The target is DNA-directed RNA polymerase subunit Rpo6.

Target sequence: MTTSELIERINKLIDVVDKAINKREFYPPRLTKYETARIIGARALQLAMGAQPLVDIQEVGSVDPVLIAMEELRRGLLDFIIVREMPDGKTMRIRLKELLELERTL

Starting antibody Fv, numbered sequentially along each chain: VH: EVQLVQSGAEVKKPGASVKVSCKASGYTFTSSGIHWVRQAPGQGLEWIGGIDLKFDAKIYRRKFQGRVTMTADTSTSTVYMELSSLRSEDTAVYYCARKENYPFDYWGQGTLVTVSS VL: DVQVTQSPSSLSASVGDRVTITCRSSQSVKNNFGRITISWYLHKPGKAPQLLIYEASKRASGVPDRFSGSGSGTDFTLTISSLQPEDFATYYCMQDESLQKTFGQGTKVEIK

This is the structural model for those sequences.
């Protein structure tokens, strides 16, 4: 296997990933306000029902489940999958942590 | 330690394209985005667009949509910005800048692009 | 898109003066997490821009204490408490609340 052949295989793999990302470019590379509100609400409910916080409550300065959930989201500690519907009716699944990384770079 | 080194000055005619490079060093290339900002003579700073280097995701200022393309070569830690259909008002110094958690913390030295008949 | 407008467009000052530059956004520049996405840059001819302040009030690494930022809502200020010879430059604010980042038009600080 030549170096040229290896580079071509890597470029083909990169193209597959780029096409997946380009479908996500139809949606913004950031968490929307609607998605943010839904995540915070769902997590706050889990916390209110007794889920263990992923952050130190003293660092948050509150026991309010909404404020705790907001800090957990801001720190990228939540493991949610974001599902977005494309105009063609297909769905795209994006890890929340990936959107948060894009928010830091874009 | 962090450095962004840009390609040299370019002189172009209207209607041509220009491709400016930005080579990054001193940090993990794929952990950041690289953005492009220009300044025309006598004007302020203008953001053009950016590229995320882990996911190869891109955003362009709406004004440049269709004329600008940003690409990266991970093997050389280099980002490219190509601007097509050049006009005299595209004459500017073009900067690349790193975005990693802060807005734009490290900048390249700038590349003068001159568009004249 | 969010626009930011600076005032004044230019000013003349002497070494040692206190200088205040304002940046006004057309709408809120808080992101979904409540962080203010205003940053300030210094730019001298022939040199790359330099980050001074991020998140409206946080000083970037290596930036002298004489630079400070403040503000809330849509009104933000950059203050230079005692102007030094190296501070004669053009200053820009930038917002990053949306994907379409925008700079203010700049404020040129000139030697009197």
């Amino acid at each position: 296997m030549t170096t040229s052949e290896l580079i071509e295989r890597i470029n083909k793999l990169i193209d597959v990933v780029d096409k997946a990302i380009n479908k996500r470019e139809f949606y913004p590379p950031r968490l929307t306000k609607y998605e943010t509100a839904r995540i915070i609400g769902a997590r706050a409910l889990q916390l209110a029902m007794g889920a263990q916080p992923l952050v130190d409550i003293q660092e948050v300065g509150s026991v309010d489940p909404v404020l705790i959930a907001m800090e957990e989201l801001r720190r990228g500690l939540l493991d949610f999958i974001i599902v977005r519907e494309m105009p063609d009716g297909k769905t795209m699944r994006i890890r929340l942590k990936e959107l948060l990384e894009l928010e830091r770079t874009l | 330690e962090v450095q962004l080194v840009q390609s040299g000055a370019e002189v172009k005619k209207p209607g041509a394209s220009v491709k400016v490079s930005c080579k990054a060093s001193g940090y993990t290339f794929t952990s950041s985005g690289i953005h492009w900002v220009r300044q025309a003579p006598g004007q302020g700073l203008e953001w053009i667009g950016g590229i995320d280097l882990k996911f190869d995701a891109k955003i362009y200022r709406r004004k440049f949509q269709g004329r600008v393309t940003m690409t990266a070569d991970t093997s050389t830690s280099t980002v490219y910005m190509e601007l097509s259909s050049l006009r005299s008002e595209d004459t500017a110094v073009y900067y690349c800048a790193r975005k990693e958690n802060y807005p734009f913390d490290y900048w390249g030295q700038g590349t003068l692009v001159t568009v004249s008949s | 898109d969010v626009q930011v407008t600076q005032s004044p467009s230019s000013l003349s000052a002497s070494v040692g003066d206190r200088v205040t530059i304002t940046c006004r956004s057309s709408q809120s520049v808080k992101n979904n997490f409540g962080r203010i996405t205003i940053s300030w840059y210094l730019h001298k001819p022939g040199k790359a821009p330099q980050l001074l302040i991020y998140e409206a009030s946080k000083r970037a690494s290596g930036v002298p204490d004489r630079f400070s930022g403040s503000g809330s809502g849509t009104d933000f200020t950059l203050t230079i408490s005692s102007l030094q010879p190296e501070d004669f430059a053009t200053y820009y604010c930038m917002q990053d609340e949306s994907l379409q980042k925008t700079f203010g038009q700049g404020t040129k600080v000139e030697i009197k």

None of these binders was made or assayed, so every structure and outcome is a prediction.

What does H:E100→L/L:F33→P do, where H: and L: mark the binder's heavy and light chains and target residues have no prefix? H:E100 only grazes R104, while the ring of L:F33, in CDR-L1, rests against L73, R74 and L100.

Result: The mutant ranks about level with the starting design, which remains the current lead. The smaller proline keeps L73 and R74 but loses L100, while H:Y102 gains contact with E103 and R104. Gains and losses may cancel.

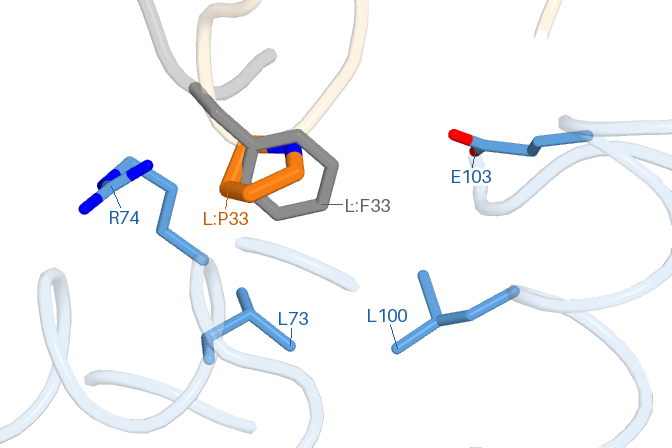
L:F33→P near L73, R74, L100 and E103, with the old side chain gray, the new one orange and target residues blue. In every panel, a dashed line is a polar contact in that particular model; the description keeps to bonds found in a majority of the models.

How does H:G33→S/L:N32→D fare? H:G33, in CDR-H1, scarcely reaches T105. L:N32, in CDR-L1, hydrogen-bonds to T36 and the L31 backbone and lies against K33.

Result: It ranks far lower. Serine bonds to the T105 backbone and aspartate forms a salt bridge with K33, but the asparagine's hydrogen bonds vanish. Aspartate lacks the amide's donor group, which may be the costly difference, though the serine could share the blame.

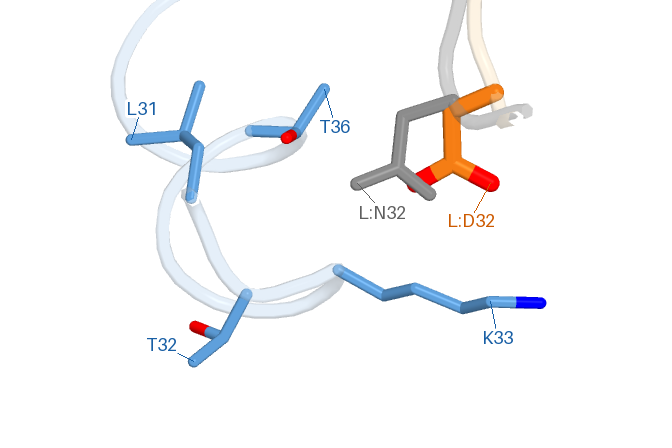
L:N32→D beside L31, T32, K33 and T36.

What about L:F33→P/L:R35→I? In CDR-L1, the phenylalanine touches L73, R74 and L100, and the arginine sits near the similarly charged R74.

Result: This mutant ranks higher and becomes the current lead. Proline nestles against L31, L100 and E103 and makes a backbone hydrogen bond with R74. Isoleucine lies against R74, and H:Y102 engages E103 and R104. Since the proline brought no net gain in its earlier pairing, relief of charge repulsion is a plausible cause, perhaps helped by the proline's new fit.

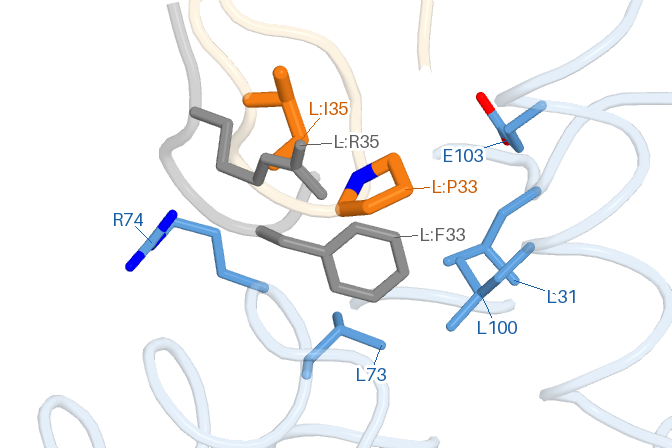
L:F33→P/L:R35→I near L31, R74, L100 and E103, with the old binder overlaid on the new pose.

Where does L:P33→W/L:K101→T land? The proline contacts L31, R74, L100 and E103. L:K101, in CDR-L3, bonds to the L106 backbone but lies near the positive R30.

Result: It ranks lower than the current lead. Tryptophan reaches L73, R74 and L100 and bonds to E103, but the backbone bond with R74 goes. Threonine makes no lasting contact, and H:K99 loses its bonds to E103 and R104. Those backbone interactions probably outweigh the extra aromatic surface.

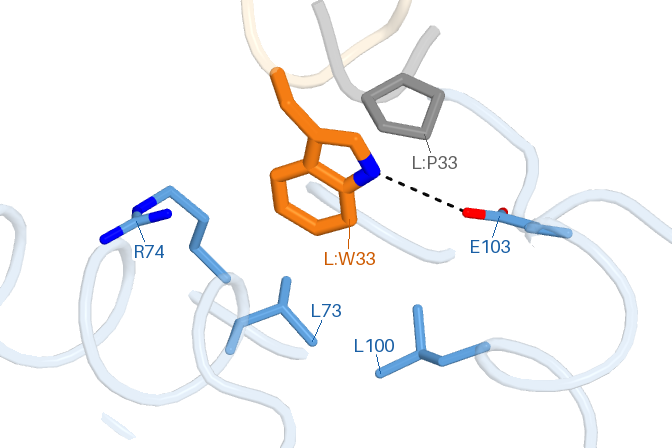
L:P33→W among L73, R74, L100 and E103, with the old binder overlaid on the new pose.

What happens with L:N32→L alone? The asparagine bonds to the L31 backbone and touches K33 and T36.

Result: The mutant ranks far lower. Leucine still touches K33 and T36, but its side chain cannot hydrogen-bond to L31, and H:Y102 lets go of E103 and R104. A new salt bridge from L:E97 to K33 does not compensate. Similar bulk seems to be no substitute for the polar amide.

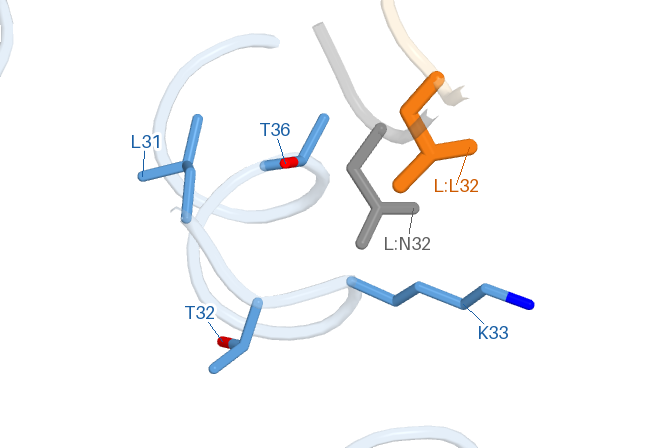
L:N32→L beside L31, T32, K33 and T36.

How does H:S32→A/H:K99→F compare? H:S32 only brushes T105. H:K99, in CDR-H3, sits near R30, lies along T105 and L106, and bonds to the backbones of E103, R104 and L106.

Result: It ranks far lower. Alanine remains marginal. Phenylalanine touches R104, T105 and L106 but makes none of the lysine's hydrogen bonds, and H:Y102 disengages. The backbone oxygens at this end of the target probably suit a charged donor better than a ring.

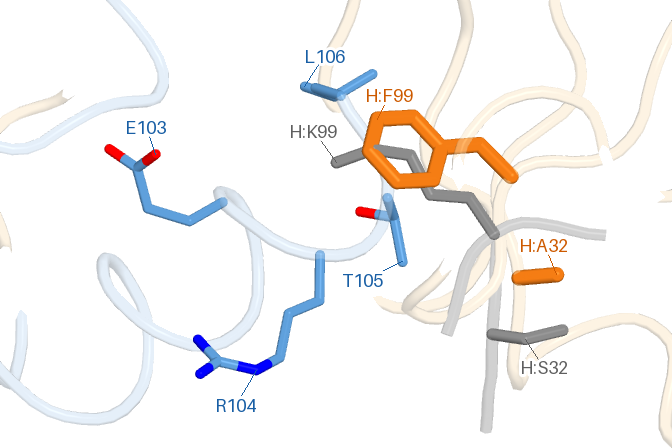
H:S32→A/H:K99→F with E103, R104, T105 and L106.

What follows from H:G50→D/H:I59→L, both in CDR-H2? The glycine is just within reach of L106, and the isoleucine touches P29 and L106.

Result: The pair ranks far lower, and no reliable pose is predicted, so contacts cannot explain the drop. One guess is that aspartate forces bulk and charge into a tight space beside L106.

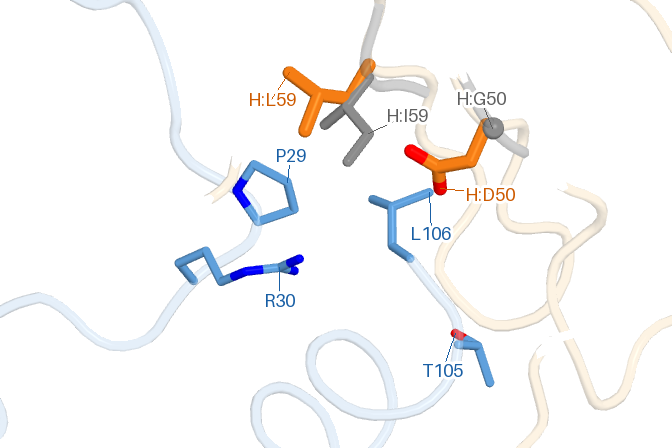
H:G50→D/H:I59→L near P29, R30, T105 and L106, with the mutant overlaid on the earlier pose.

What does H:A57→R do? This CDR-H2 alanine makes only glancing contact with L102 and L106.

Result: It ranks higher, and the arginine joins the current lead. The new side chain settles against L102, with no other contact changing. Arginine has a long hydrocarbon stem beneath its charged tip, which probably covers a leucine surface that alanine can hardly reach.

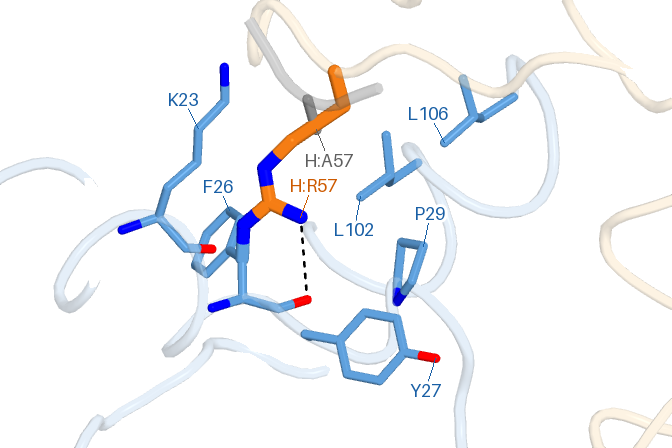
H:A57→R near K23, F26, L102 and L106.

How about H:E100→L/L:P33→V? The glutamate skims R104 and T105, while the proline touches L100 and E103 and shares a backbone bond with R74.

Result: The mutant ranks lower. Leucine stays peripheral, and valine touches only L73. H:Y102 loses R104 and L:E55 loses its salt bridge to R74, although CDR-L3 gains bonds to R30. Proline's rigid ring may hold CDR-L1 in a shape that valine does not.

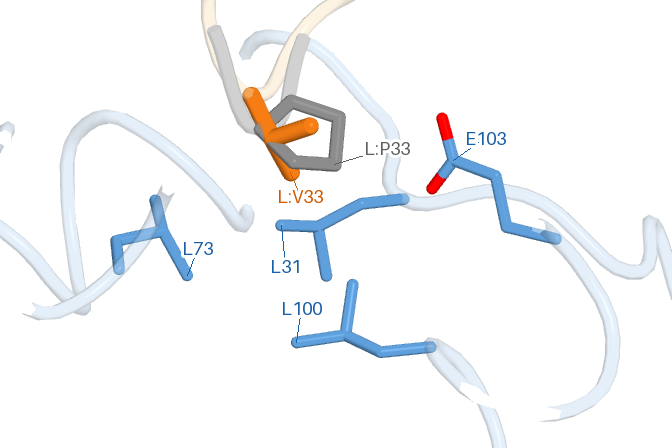
L:P33→V near L31, L73, L100 and E103.

Where does H:R57→A/H:Y102→T rank? The arginine lies against L102, and the CDR-H3 tyrosine rests on R104, their backbones hydrogen-bonded.

Result: It ranks lower. Alanine again hardly reaches L102, and threonine has no stable hold on the target. Undoing the favorable arginine replacement probably explains some of the drop, so the tyrosine's own share is uncertain.

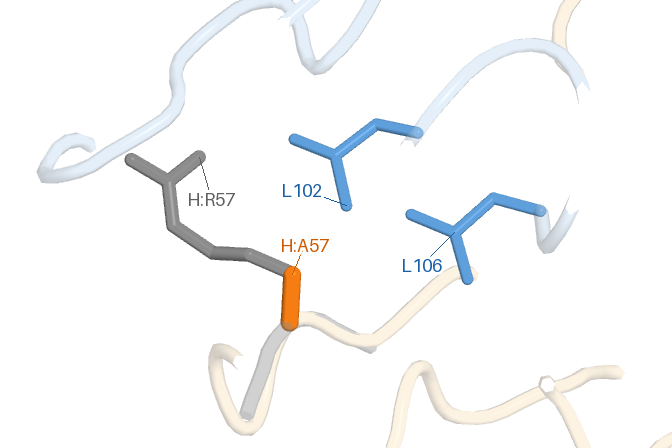
H:R57→A beside L102 and L106, with the old binder overlaid on the new pose.

What comes of H:N101→D/L:I35→Q? The CDR-H3 asparagine only grazes R104, and the isoleucine leans on R74.

Result: This pair ranks far lower despite new salt bridges from H:D101 and H:E100 to R104 and from H:R57 to E98. Glutamine makes no persistent contact, L:P33 loses L100, and H:Y102 loses R104. Exposed charge pairs compete with water and may not repay the loss of close packing.

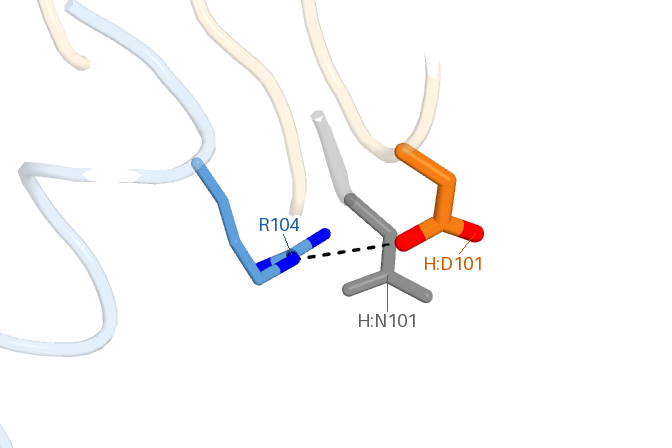
H:N101→D beside R104.

How does H:N101→G/L:N32→S fare? H:N101 is at the fringe of R104, while L:N32 bonds to the L31 backbone and touches K33.

Result: It ranks lower. Serine preserves the bond to L31 but not the K33 contact. Glycine gains a backbone bond with R104 as H:Y102 loses its own, and L:E55 parts from R74. Keeping the L31 bond may be why the drop is milder than with aspartate or leucine at L:32.

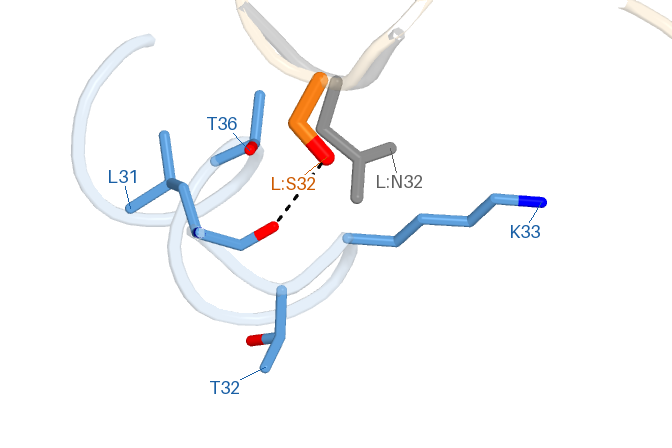
L:N32→S beside L31, T32, K33 and T36.

What is the effect of H:E100→L/L:S98→T? The glutamate brushes R104 and T105, and the backbone of L:S98, in CDR-L3, bonds to R30.

Result: The mutant ranks far lower. Leucine hardly engages, and threonine loses the R30 bond, though L:D96 gains one. The H:Y102 contacts with R104 and the L:E55 bridge to R74 also go. Threonine's branching may disturb the loop, but neither replacement is tested alone.

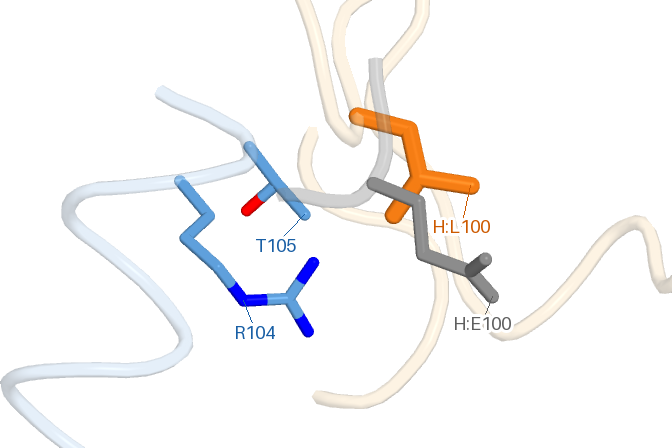
H:E100→L beside R104 and T105.

What about L:P33→I/L:E55→Y? The proline touches L100 and E103 and bonds to the R74 backbone, while L:E55, in CDR-L2, forms a salt bridge with R74.

Result: Together they rank lower. Isoleucine touches L73 and L100 without the backbone bond, and tyrosine finds no regular partner. Each replacement removes a polar link to R74, so either could be responsible.

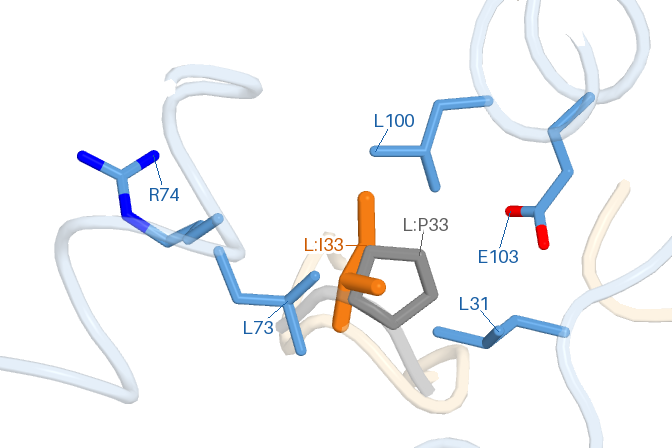
L:P33→I among L31, L73, R74, L100 and E103.

How does H:K58→I/L:E97→V compare? The CDR-H2 lysine only skims L106, and the CDR-L3 glutamate has no consistent target contact in the current lead.

Result: It ranks higher, and both replacements are carried forward. Neither new side chain engages the target more than the old one, and the only added contact is between L:N32 and T36. The contacts do not really explain the gain, which might reflect loop shape or local charge.

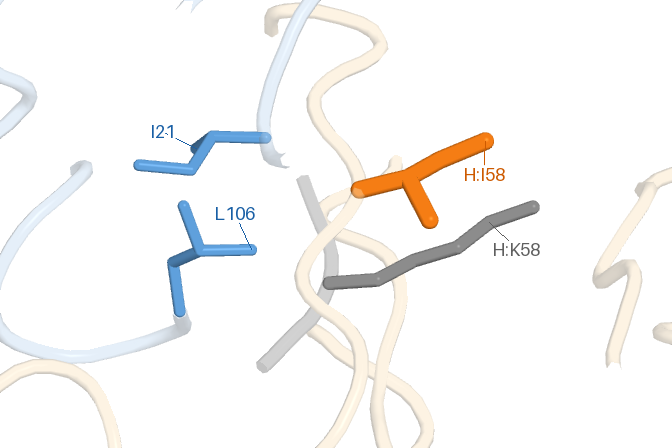
H:K58→I near I21 and L106.

What happens with H:I59→S/L:S98→D? The isoleucine rests against L106, and L:S98 now only grazes R30.

Result: The ranking is essentially unchanged, and the current lead stays. Serine still touches L106, and aspartate forms no salt bridge with R30. H:R57 loses contact with L106 and H:Y102 with E103. A large hydrophobic side chain may not be essential at H:59.

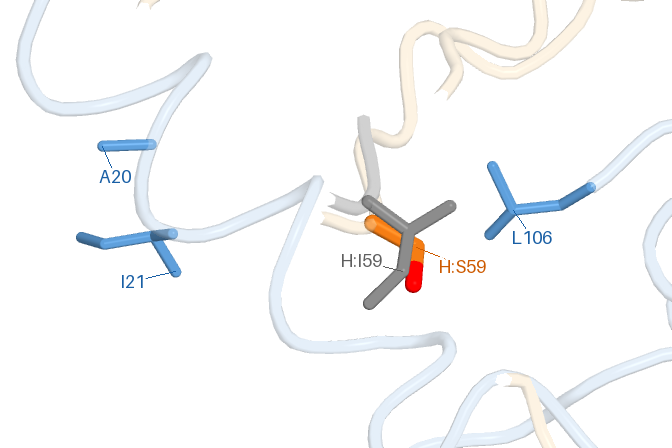
H:I59→S near A20, I21 and L106.

Where does H:K99→T/L:N32→T land? The lysine bonds to the R104 backbone and lies along T105 and L106. The asparagine bonds to the L31 backbone and touches K33 and T36.

Result: It ranks far lower. H:T99 keeps only T105, L:T32 keeps only T36, and H:Y102 releases E103 and R104. Threonine is probably too short to stand in for lysine, and at L:32 its branching may prevent the bond that serine can make.

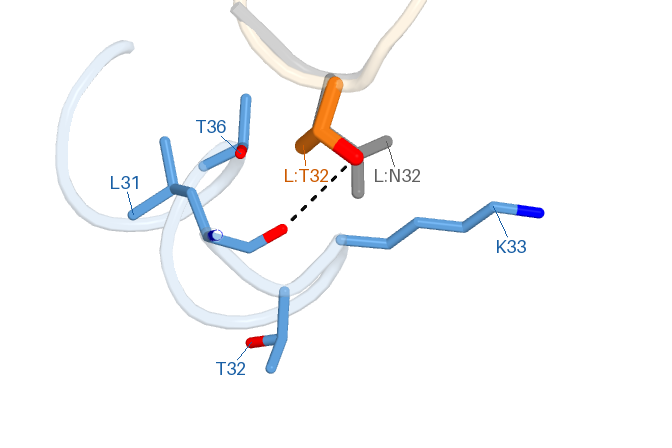
L:N32→T beside L31, T32, K33 and T36.

What does L:P33→V do by itself? In the current lead, the proline sits against L31, L100 and E103.

Result: The mutant ranks lower. Valine keeps L31 and L100 and adds L73 and R74, but loses E103, while neighboring L:N32 shifts its contacts. Touching more residues does not help here, which suggests that proline's particular shape or backbone restraint matters.

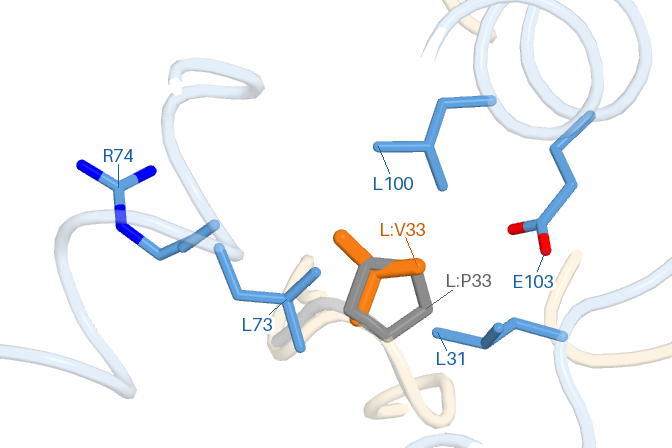
L:P33→V among L31, L73, R74, L100 and E103.

The best design carries H:A57→R/H:K58→I/L:F33→P/L:R35→I/L:E97→V. It ranks far higher than the start, and its interface is predicted with confidence.

Final sequence: VH: EVQLVQSGAEVKKPGASVKVSCKASGYTFTSSGIHWVRQAPGQGLEWIGGIDLKFDRIIYRRKFQGRVTMTADTSTSTVYMELSSLRSEDTAVYYCARKENYPFDYWGQGTLVTVSS VL: DVQVTQSPSSLSASVGDRVTITCRSSQSVKNNPGIITISWYLHKPGKAPQLLIYEASKRASGVPDRFSGSGSGTDFTLTISSLQPEDFATYYCMQDVSLQKTFGQGTKVEIK

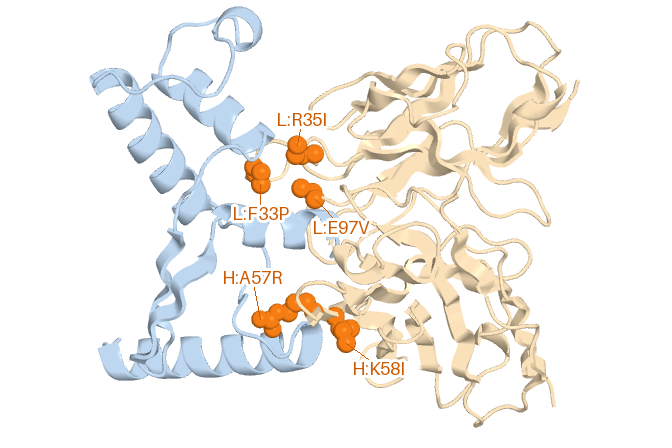
The final complex, with the target pale blue, the binder pale orange and side chains that differ from the start as orange spheres.

The predictions favor a binder that holds the target's C-terminal stretch by its backbone. That means lysine at H:99 bonding to R104, supported by H:Y102 at R104, H:H35 at T105 and L:K101 at L106. Arginine is preferred to alanine at H:57, where it covers L102 and L106 and, in the final model, bonds to the R24 backbone. H:D52, H:K54 and H:F55 complete this patch, though they, like H:H35, are never varied.

On the light chain, the predictions favor asparagine at L:32 to bond with the L31 backbone, and proline at L:33 against L31, L100 and E103. Nonpolar isoleucine at L:35 appears to suit R74. H:I58 and L:V97 are supported only as a pair.

For predicted binding, avoid trading backbone hydrogen bonds for hydrophobic bulk, or close packing for surface salt bridges, and be wary of crowding H:G50 beside L106.